The target is a DUF4259 domain-containing protein from a Planctomycetaceae bacterium.

Target sequence: MGRWGTEPWANDPAADWLDELFDATRLVERVDDALELDLHDDIDEIRIAAHLLCTLGEAGLWPHGHLRRQVWVATSRLEAALSFRVDTNANLIASIREQVDKLQSLLR

Starting binder sequence: SRLEARLRELRGKIRFMQEYGPTPAQLDEVLNDFRALAREAGAEELIDAFERAVERASRSPERDDRALARLMSIFLDARSIFRRARQ

In silico complex, binder last:
Amino acid sequence: MGRWGTEPWANDPAADWLDELFDATRLVERVDDALELDLHDDIDEIRIAAHLLCTLGEAGLWPHGHLRRQVWVATSRLEAALSFRVDTNANLIASIREQVDKLQSLLR
Amino acid sequence: SRLEARLRELRGKIRFMQEYGPTPAQLDEVLNDFRALAREAGAEELIDAFERAVERASRSPERDDRALARLMSIFLDARSIFRRARQ
């Protein structure tokens, strides 16, 4: 019976429960699917998937074997959106830039 | 459709390289697949960017996560164009 910290995830029962949740929901694959949507037509879905990934990644809840790869994909997709949307609403551009900055901070 | 099957297959090859690291043969294979798709779609102007992304991914003897994610992103952008060209 393994416990290695006091955080909610730092024990075998919690880790097993989370693994089962990710398996049952296919959340890793569903985030991949969303990040791979069309930048022109589906930016809202891409942005919320990137936000979910970033939030759970910061909290230490995202499967470690997938986190870095998906964060790089999310970063690349949102950076492409910034290049694509140079004449879009300035507040939206700033918000997307903020997402990129947060995602990049996870990669350090 | 045949286009969608080829797009899924190419996406899968890139994903495999992200998971397990690329080999030169795998990079050559995805480059040739992309060239064929771009030529058939009349979108040959997209080949240069993909070639450069493959070249960047090939320069590291180890997995370069950023380069592979950029390769995937360029593929995904091109995929949208290939789908529209069919319409």
């Amino acid at each position: 019976m393994g416990r290695w910290g006091t955080e909610p995830w730092a024990n075998d029962p919690a880790a097993d429960w989370l693994d089962e949740l990710f398996d049952a929901t296919r959340l890793v694959e569903r985030v991949d699917d969303a990040l791979e949507l069309d930048l022109h037509d589906d930016i809202d879905e891409i942005r919320i998937a990137a936000h979910l990934l970033c939030t759970l990644g910061e909290a230490g809840l995202w499967p470690h074997g997938h986190l870095r790869r998906q964060v790089w994909v999310a970063t690349s997709r949102l950076e492409a959106a910034l290049s694509f949307r140079v004449d879009t609403n300035a507040n939206l551009i700033a918000s997307i830039r903020e997402q990129v900055d947060k995602l990049q901070s996870l990669l350090r | 459709s045949r286009l969608e099957a080829r797009l899924r297959e190419l996406r899968g090859k890139i994903r495999f390289m992200q998971e397990y690291g690329p080999t030169p043969a795998q990079l050559d294979e995805v480059l040739n697949d992309f060239r064929a798709l771009a030529r058939e779609a009349g979108a040959e102007e997209l080949i240069d960017a993909f070639e450069r992304a493959v070249e960047r991914a090939s320069r590291s003897p180890e997995r370069d996560d950023r380069a592979l994610a950029r390769l995937m992103s360029i593929f995904l952008d091109a995929r949208s164009i290939f789908r529209r060209a069919r319409q």

All structures and binding effects described here come from computer models, and none is an experimental measurement.

How does the starting binder respond to p.Asp65Glu in helix 4?

Result: The predicted effect is positive. Glu65 keeps aspartate's salt bridge to target Arg68 and its contact with target Trp72, and adds a hydrogen bond to that tryptophan. The extra methylene probably helps the carboxylate reach both partners. This design becomes the running best.

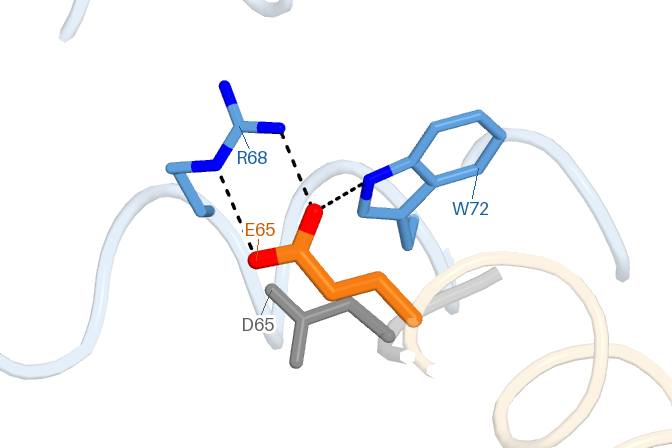
Close-up of p.Asp65Glu with target Arg68 and Trp72, showing the old side chain in gray, the new in orange and target residues in blue. The close-ups each come from a single predicted structure, whose polar contacts are dashed; the text counts only contacts that most of the models share.

What does p.Glu19Trp do in binder helix 1?

Result: It is computed to be unfavorable and is dropped. Glu19 only grazes target Arg69, whereas tryptophan lies against target Val28, His66 and Arg69 and hydrogen-bonds to Asp32. However, binder Arg15 leaves target Asp32 and Arg69 and pairs with Asp33 instead. That displacement may cost more than the new contacts provide.

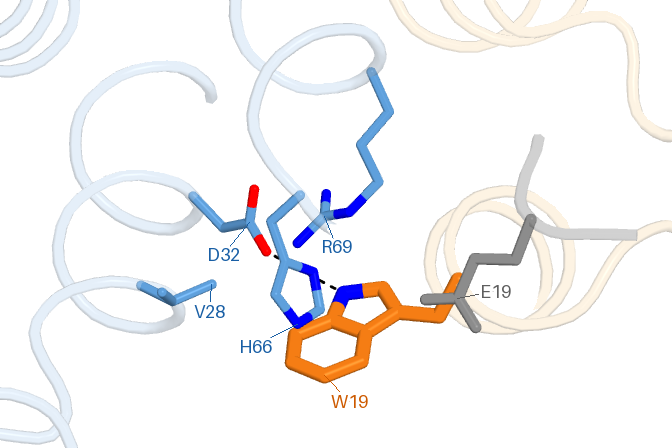
The p.Glu19Trp substitution with target Val28, Asp32, His66 and Arg69.

How does p.Arg66Tyr in binder helix 4 compare with the running best?

Result: It is inferior by the score, so Arg66 stays. Both side chains rest against target Trp72, and the contacts offer no clear explanation. Arginine's positive charge may suit the indole ring and nearby target Glu79 better.

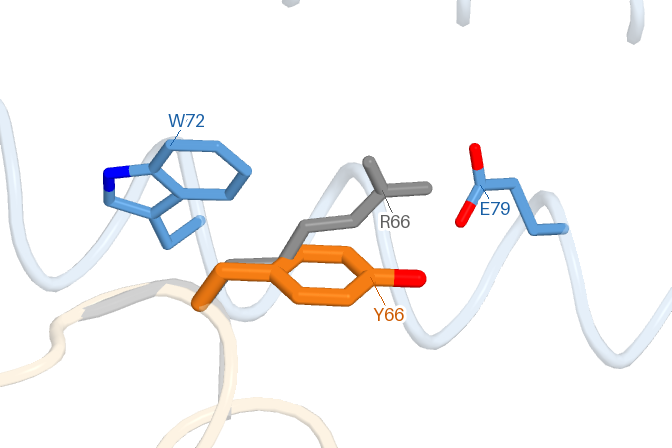
The p.Arg66Tyr substitution with target Trp72 and Glu79.

What follows from p.Leu76Phe in helix 4 together with p.Gln87Arg at the binder's tail?

Result: The pair is computed to be favorable, and both are carried forward. Like leucine, Phe76 sits against target Glu36 and Arg77, but with a broader face. Binder Ser73 gains hydrogen bonding to target Arg77, and binder Arg79 trades a hydrogen bond with the Glu36 backbone for a salt bridge to its side chain. Position 87 has no stable contact before or after, though neither substitution is tested alone.

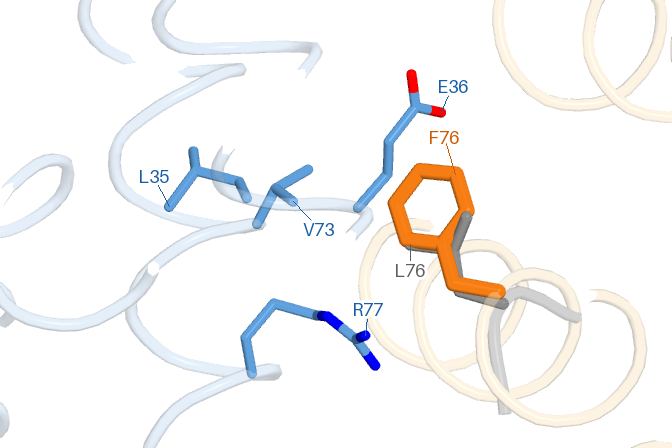
The p.Leu76Phe substitution with target Leu35, Glu36, Val73 and Arg77.

What happens when the binder takes p.Glu19Thr and p.Phe76Leu?

Result: The predicted effect is strongly negative, and both are discarded. Thr19 loses the faint contact with target Arg69. Leu76 still meets target Glu36 and Arg77, but the bonds just gained by binder Ser73 and Arg79 disappear. This suggests that phenylalanine supports those neighbors, although the loss of charge at 19 may also contribute.

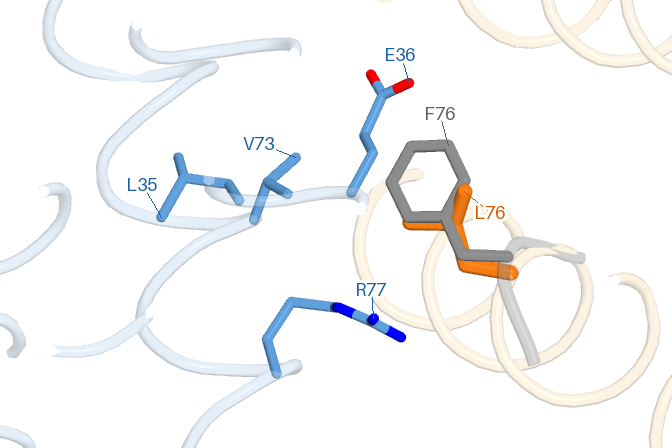
The p.Phe76Leu substitution with target Leu35, Glu36, Val73 and Arg77.

How do p.Arg66Glu and p.Arg84Leu, both in binder helix 4, fare?

Result: This design is far inferior by the score and is rejected. The model cannot place it reliably on the target. In the running best, Arg66 touches target Trp72 and pairs with target Glu79, while Arg84 pairs with target Asp38. The substitutions remove both positive charges and may introduce repulsion with Glu79.

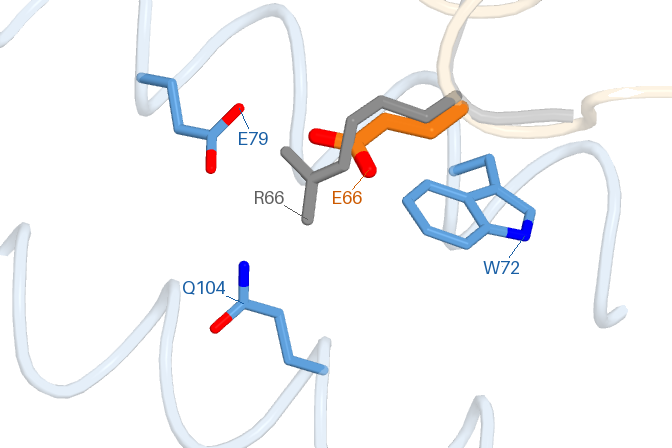
The p.Arg66Glu substitution, overlaid on the earlier design's pose, with target Trp72, Glu79 and Gln104.

What is the effect of p.Arg11Lys in binder helix 1 with p.Asp77Glu in helix 4?

Result: The design is superior by the score and becomes the running best. Lys11 preserves the salt bridge to target Glu36. Glu77 gives up aspartate's salt bridge to target Arg77 and reaches target Leu39 and Phe84 instead, while binder Ser73 loses its hydrogen bonding to Arg77. The new packing may compensate, but either substitution could account for the gain.

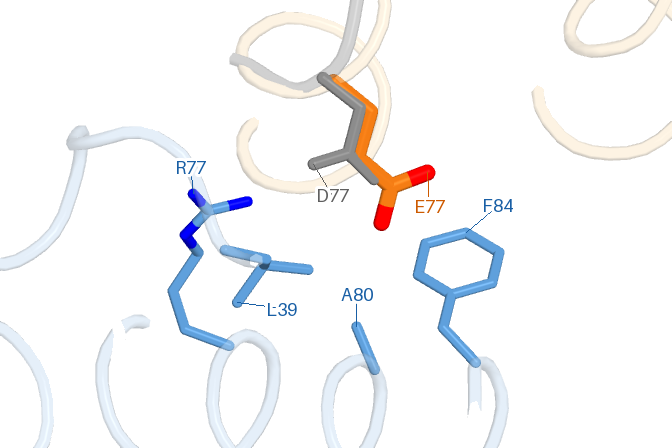
The p.Asp77Glu substitution with target Leu39, Arg77, Ala80 and Phe84.

What comes of combining p.Arg66Ile and p.Phe76Glu in binder helix 4?

Result: They are computed to be highly unfavorable, leave the binder's placement uncertain, and are not kept. Isoleucine cannot replace Arg66's salt bridge to target Glu79. Glutamate at 76 would put a negative charge beside target Glu36, where the ring previously fits. Either could be responsible.

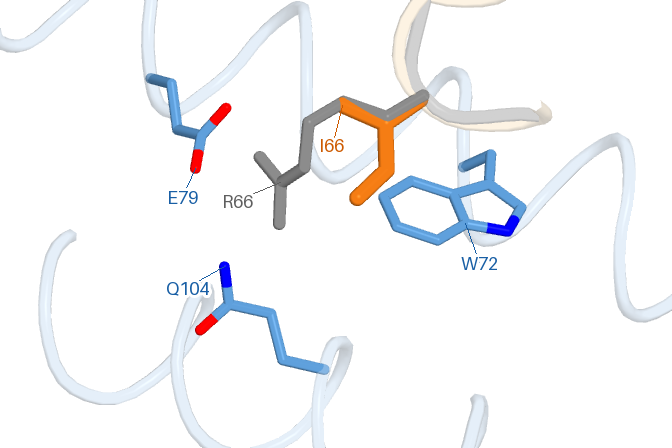
The p.Arg66Ile substitution, overlaid on the earlier design's pose, with target Trp72, Glu79 and Gln104.

How does binder helix 4 respond to p.Ala69Pro?

Result: The predicted effect is sharply negative, with no dependable model of the complex. Ala69, which stays, nestles against target Trp72 and Val73. Proline lacks the amide hydrogen needed for helical hydrogen bonding and probably distorts this close-fitting stretch.

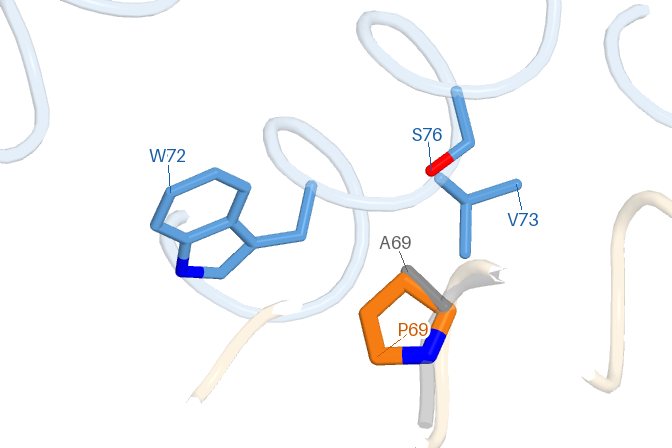
The p.Ala69Pro substitution with target Trp72, Val73 and Ser76.

What do p.Phe76Gln and p.Ser80Thr do in the same binder helix?

Result: The design is much inferior by the score and is set aside, with its docking unresolved. Glutamine removes the aromatic surface against target Glu36 and Arg77, while threonine adds a branch where Ser80 only skims target Asp38. Losing the ring is a plausible cause, though this pair does not isolate it.

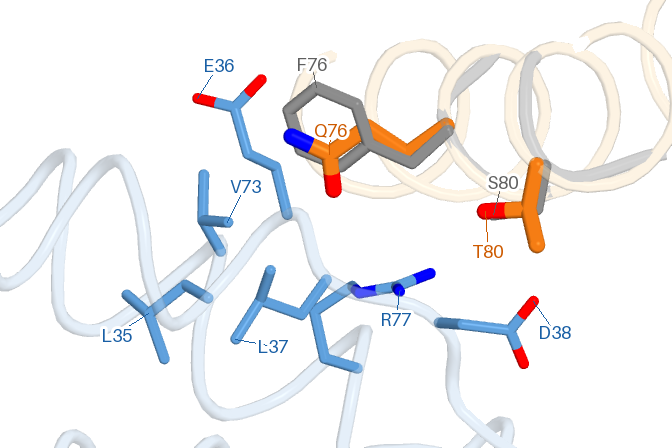
The p.Phe76Gln and p.Ser80Thr substitutions, overlaid on the earlier design's pose, with target Leu35, Glu36, Leu37, Asp38, Val73 and Arg77.

How does p.Glu19Asp in binder helix 1 fare?

Result: It is computed to be favorable and joins the running best. Both acids make only glancing contact with target Arg69, so the contacts do not explain the gain. A short acid may complement that arginine without crowding binder Arg15, which would also fit the outcomes with tryptophan and threonine.

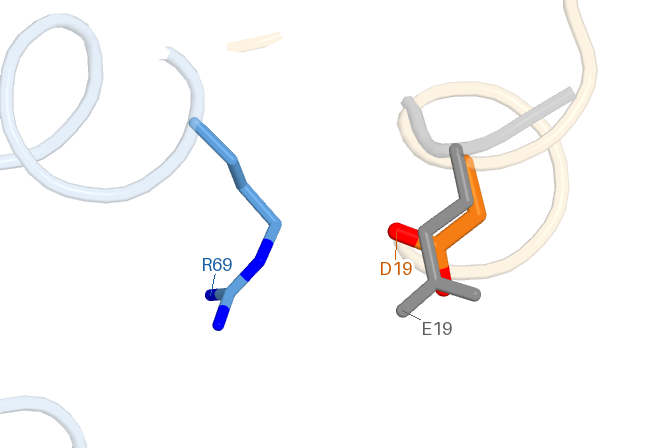
The p.Glu19Asp substitution with target Arg69.

What happens with p.Gln18Trp in binder helix 1 and p.Ser73Trp in helix 4?

Result: The predicted effect is heavily negative, no trustworthy binding arrangement emerges, and both are dropped. In the running best, Gln18 leans on target Arg69, and Ser73 lies against target Ser76, again with a backbone hydrogen bond to target Arg77. One or both indoles probably lack room.

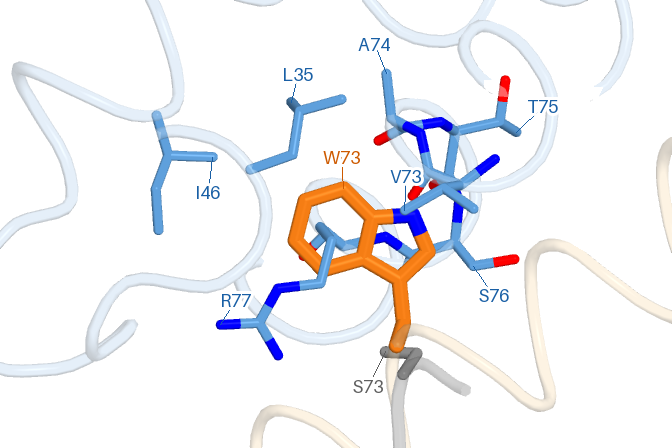
The p.Ser73Trp substitution, overlaid on the earlier design's pose, with target Leu35, Ile46 and Val73 through Arg77.

What about p.Ala5Arg in helix 1 with p.Ser60Ala in a binder loop?

Result: The predicted effect is neutral, and the running best stands. Neither position engages the target steadily, before or after.

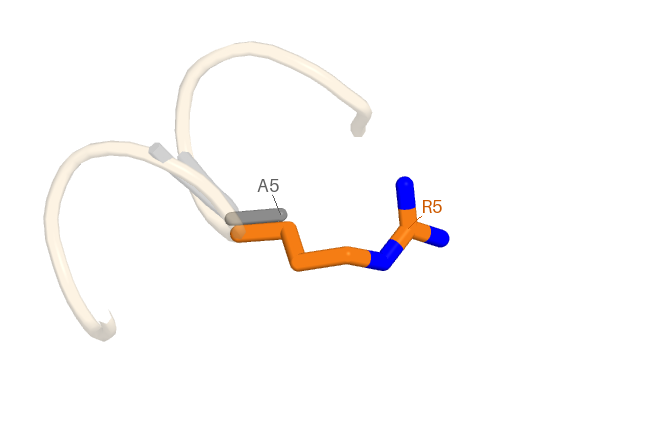
The p.Ala5Arg substitution, with no target residue close enough to draw.

How does p.Arg86Gln, near the end of binder helix 4, compare?

Result: It is about level by the score and is not adopted. Neither side chain has a lasting target partner, so this charge appears dispensable.

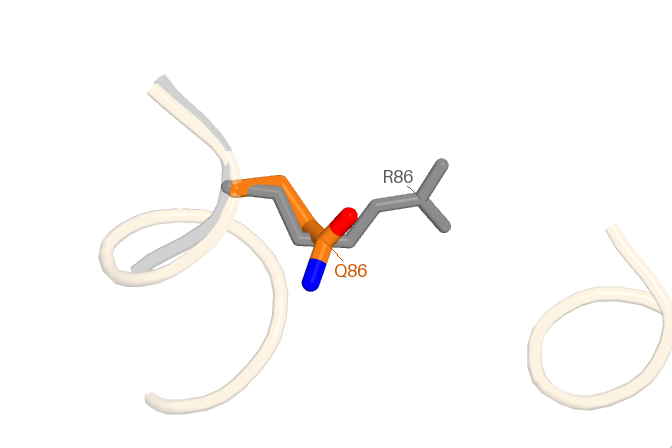
The p.Arg86Gln substitution, with no target residue near enough to show.

What follows from p.Leu7Phe in binder helix 1 and p.Asn32Arg in helix 2?

Result: The pair is computed to make little difference and is left out. Neither the added ring nor the added charge finds a steady target contact.

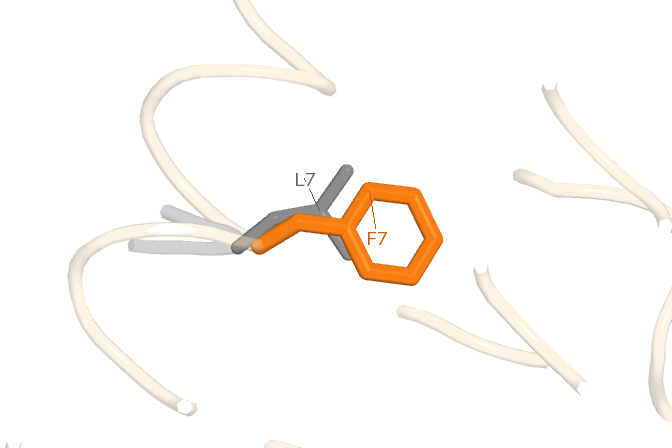
The p.Leu7Phe substitution, with no target residue in drawing range.

How do p.Arg63Ile in a binder loop and p.Ile81Val in helix 4 fare?

Result: The score is essentially unchanged, so neither is kept. Both sites lack stable target contacts. Binder Glu77 picks up a salt bridge to target Arg77, without evident predicted benefit.

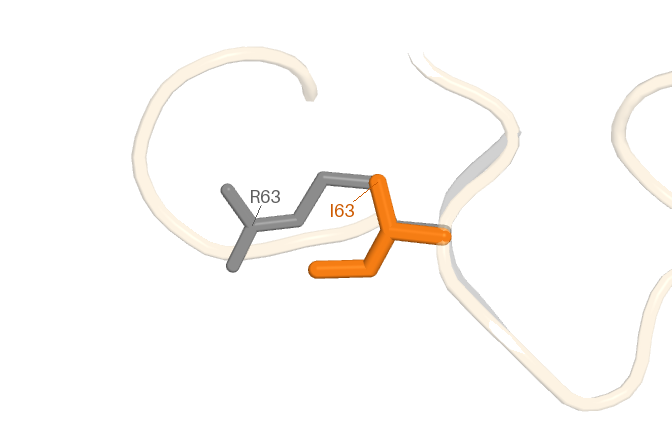
The p.Arg63Ile substitution, with no target residue close enough to include.

What does p.Arg15Tyr do in binder helix 1?

Result: It is computed to be very unfavorable and is rejected, with the binder no longer reliably positioned. Arg15 forms a salt bridge with target Asp32 and lies along target Arg69 despite their like charges. Tyrosine would relieve that repulsion but cannot form the bridge, which appears to matter more.

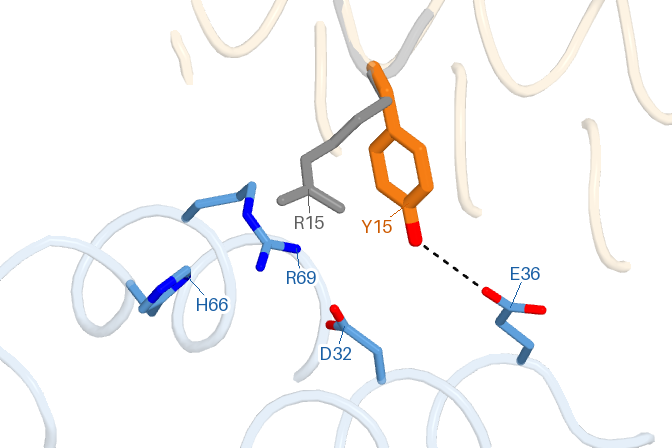
The p.Arg15Tyr substitution with target Asp32, Glu36, His66 and Arg69.

What is the effect of p.Arg8Glu in binder helix 1?

Result: The predicted effect is negligible, and Arg8 stays. Neither residue holds a target contact, which probably explains why reversing the charge is tolerated.

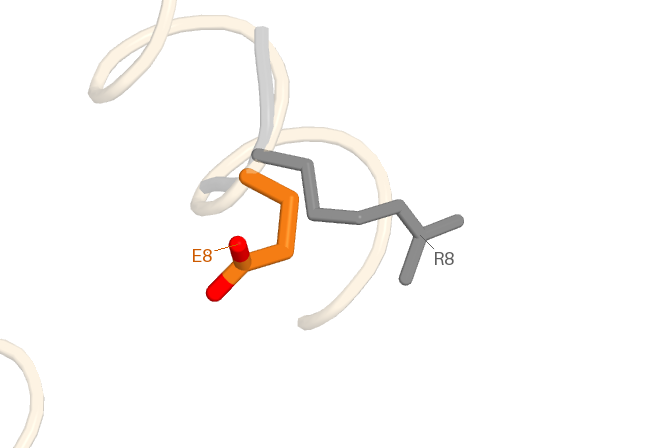
The p.Arg8Glu substitution, with no target residue near enough to draw.

The overall best design carries p.Arg11Lys, p.Glu19Asp, p.Asp65Glu, p.Leu76Phe, p.Asp77Glu and p.Gln87Arg. It is far superior to the start by the score, and its interface is predicted with confidence.

Final binder sequence: SRLEARLRELKGKIRFMQDYGPTPAQLDEVLNDFRALAREAGAEELIDAFERAVERASRSPERDERALARLMSIFFEARSIFRRARR

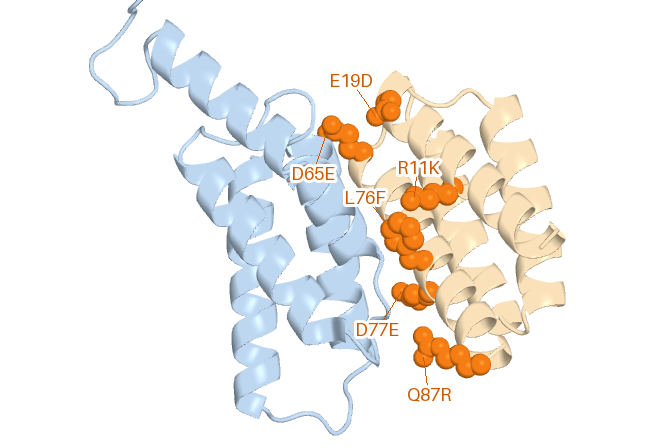
The whole final complex, with the target in pale blue, the binder in pale orange and side chains that differ from the start as orange spheres.

Against this target, the predictions favor a binder whose helices 1 and 4 present positive side chains to the target's acids. Binder Arg15 meets Asp32, Lys11 and Arg79 meet Glu36, Arg66 meets Glu79, and Arg84 meets Asp38. In the final model, the tail's Arg87 also reaches target Asp41. Acids are favored near the target's arginines, with binder Glu65 bridging to Arg68 and bonding to Trp72, and a short Asp19 near Arg69.

The models also favor close packing: small binder residues at 69 and 73 against target Trp72, Val73 and Ser76, Gln18 along target Arg69, and an aromatic ring at 76 against target Glu36 and Arg77. They disfavor proline at binder position 69, tryptophan at 19, and tyrosine in place of Arg15 or Arg66. Paired substitutions further caution against polar residues at 76, bulk at 18 and 73, and losing the charge at 84. The changes tried at binder positions 5, 7, 8, 32, 60, 63, 81 and 86 make little predicted difference.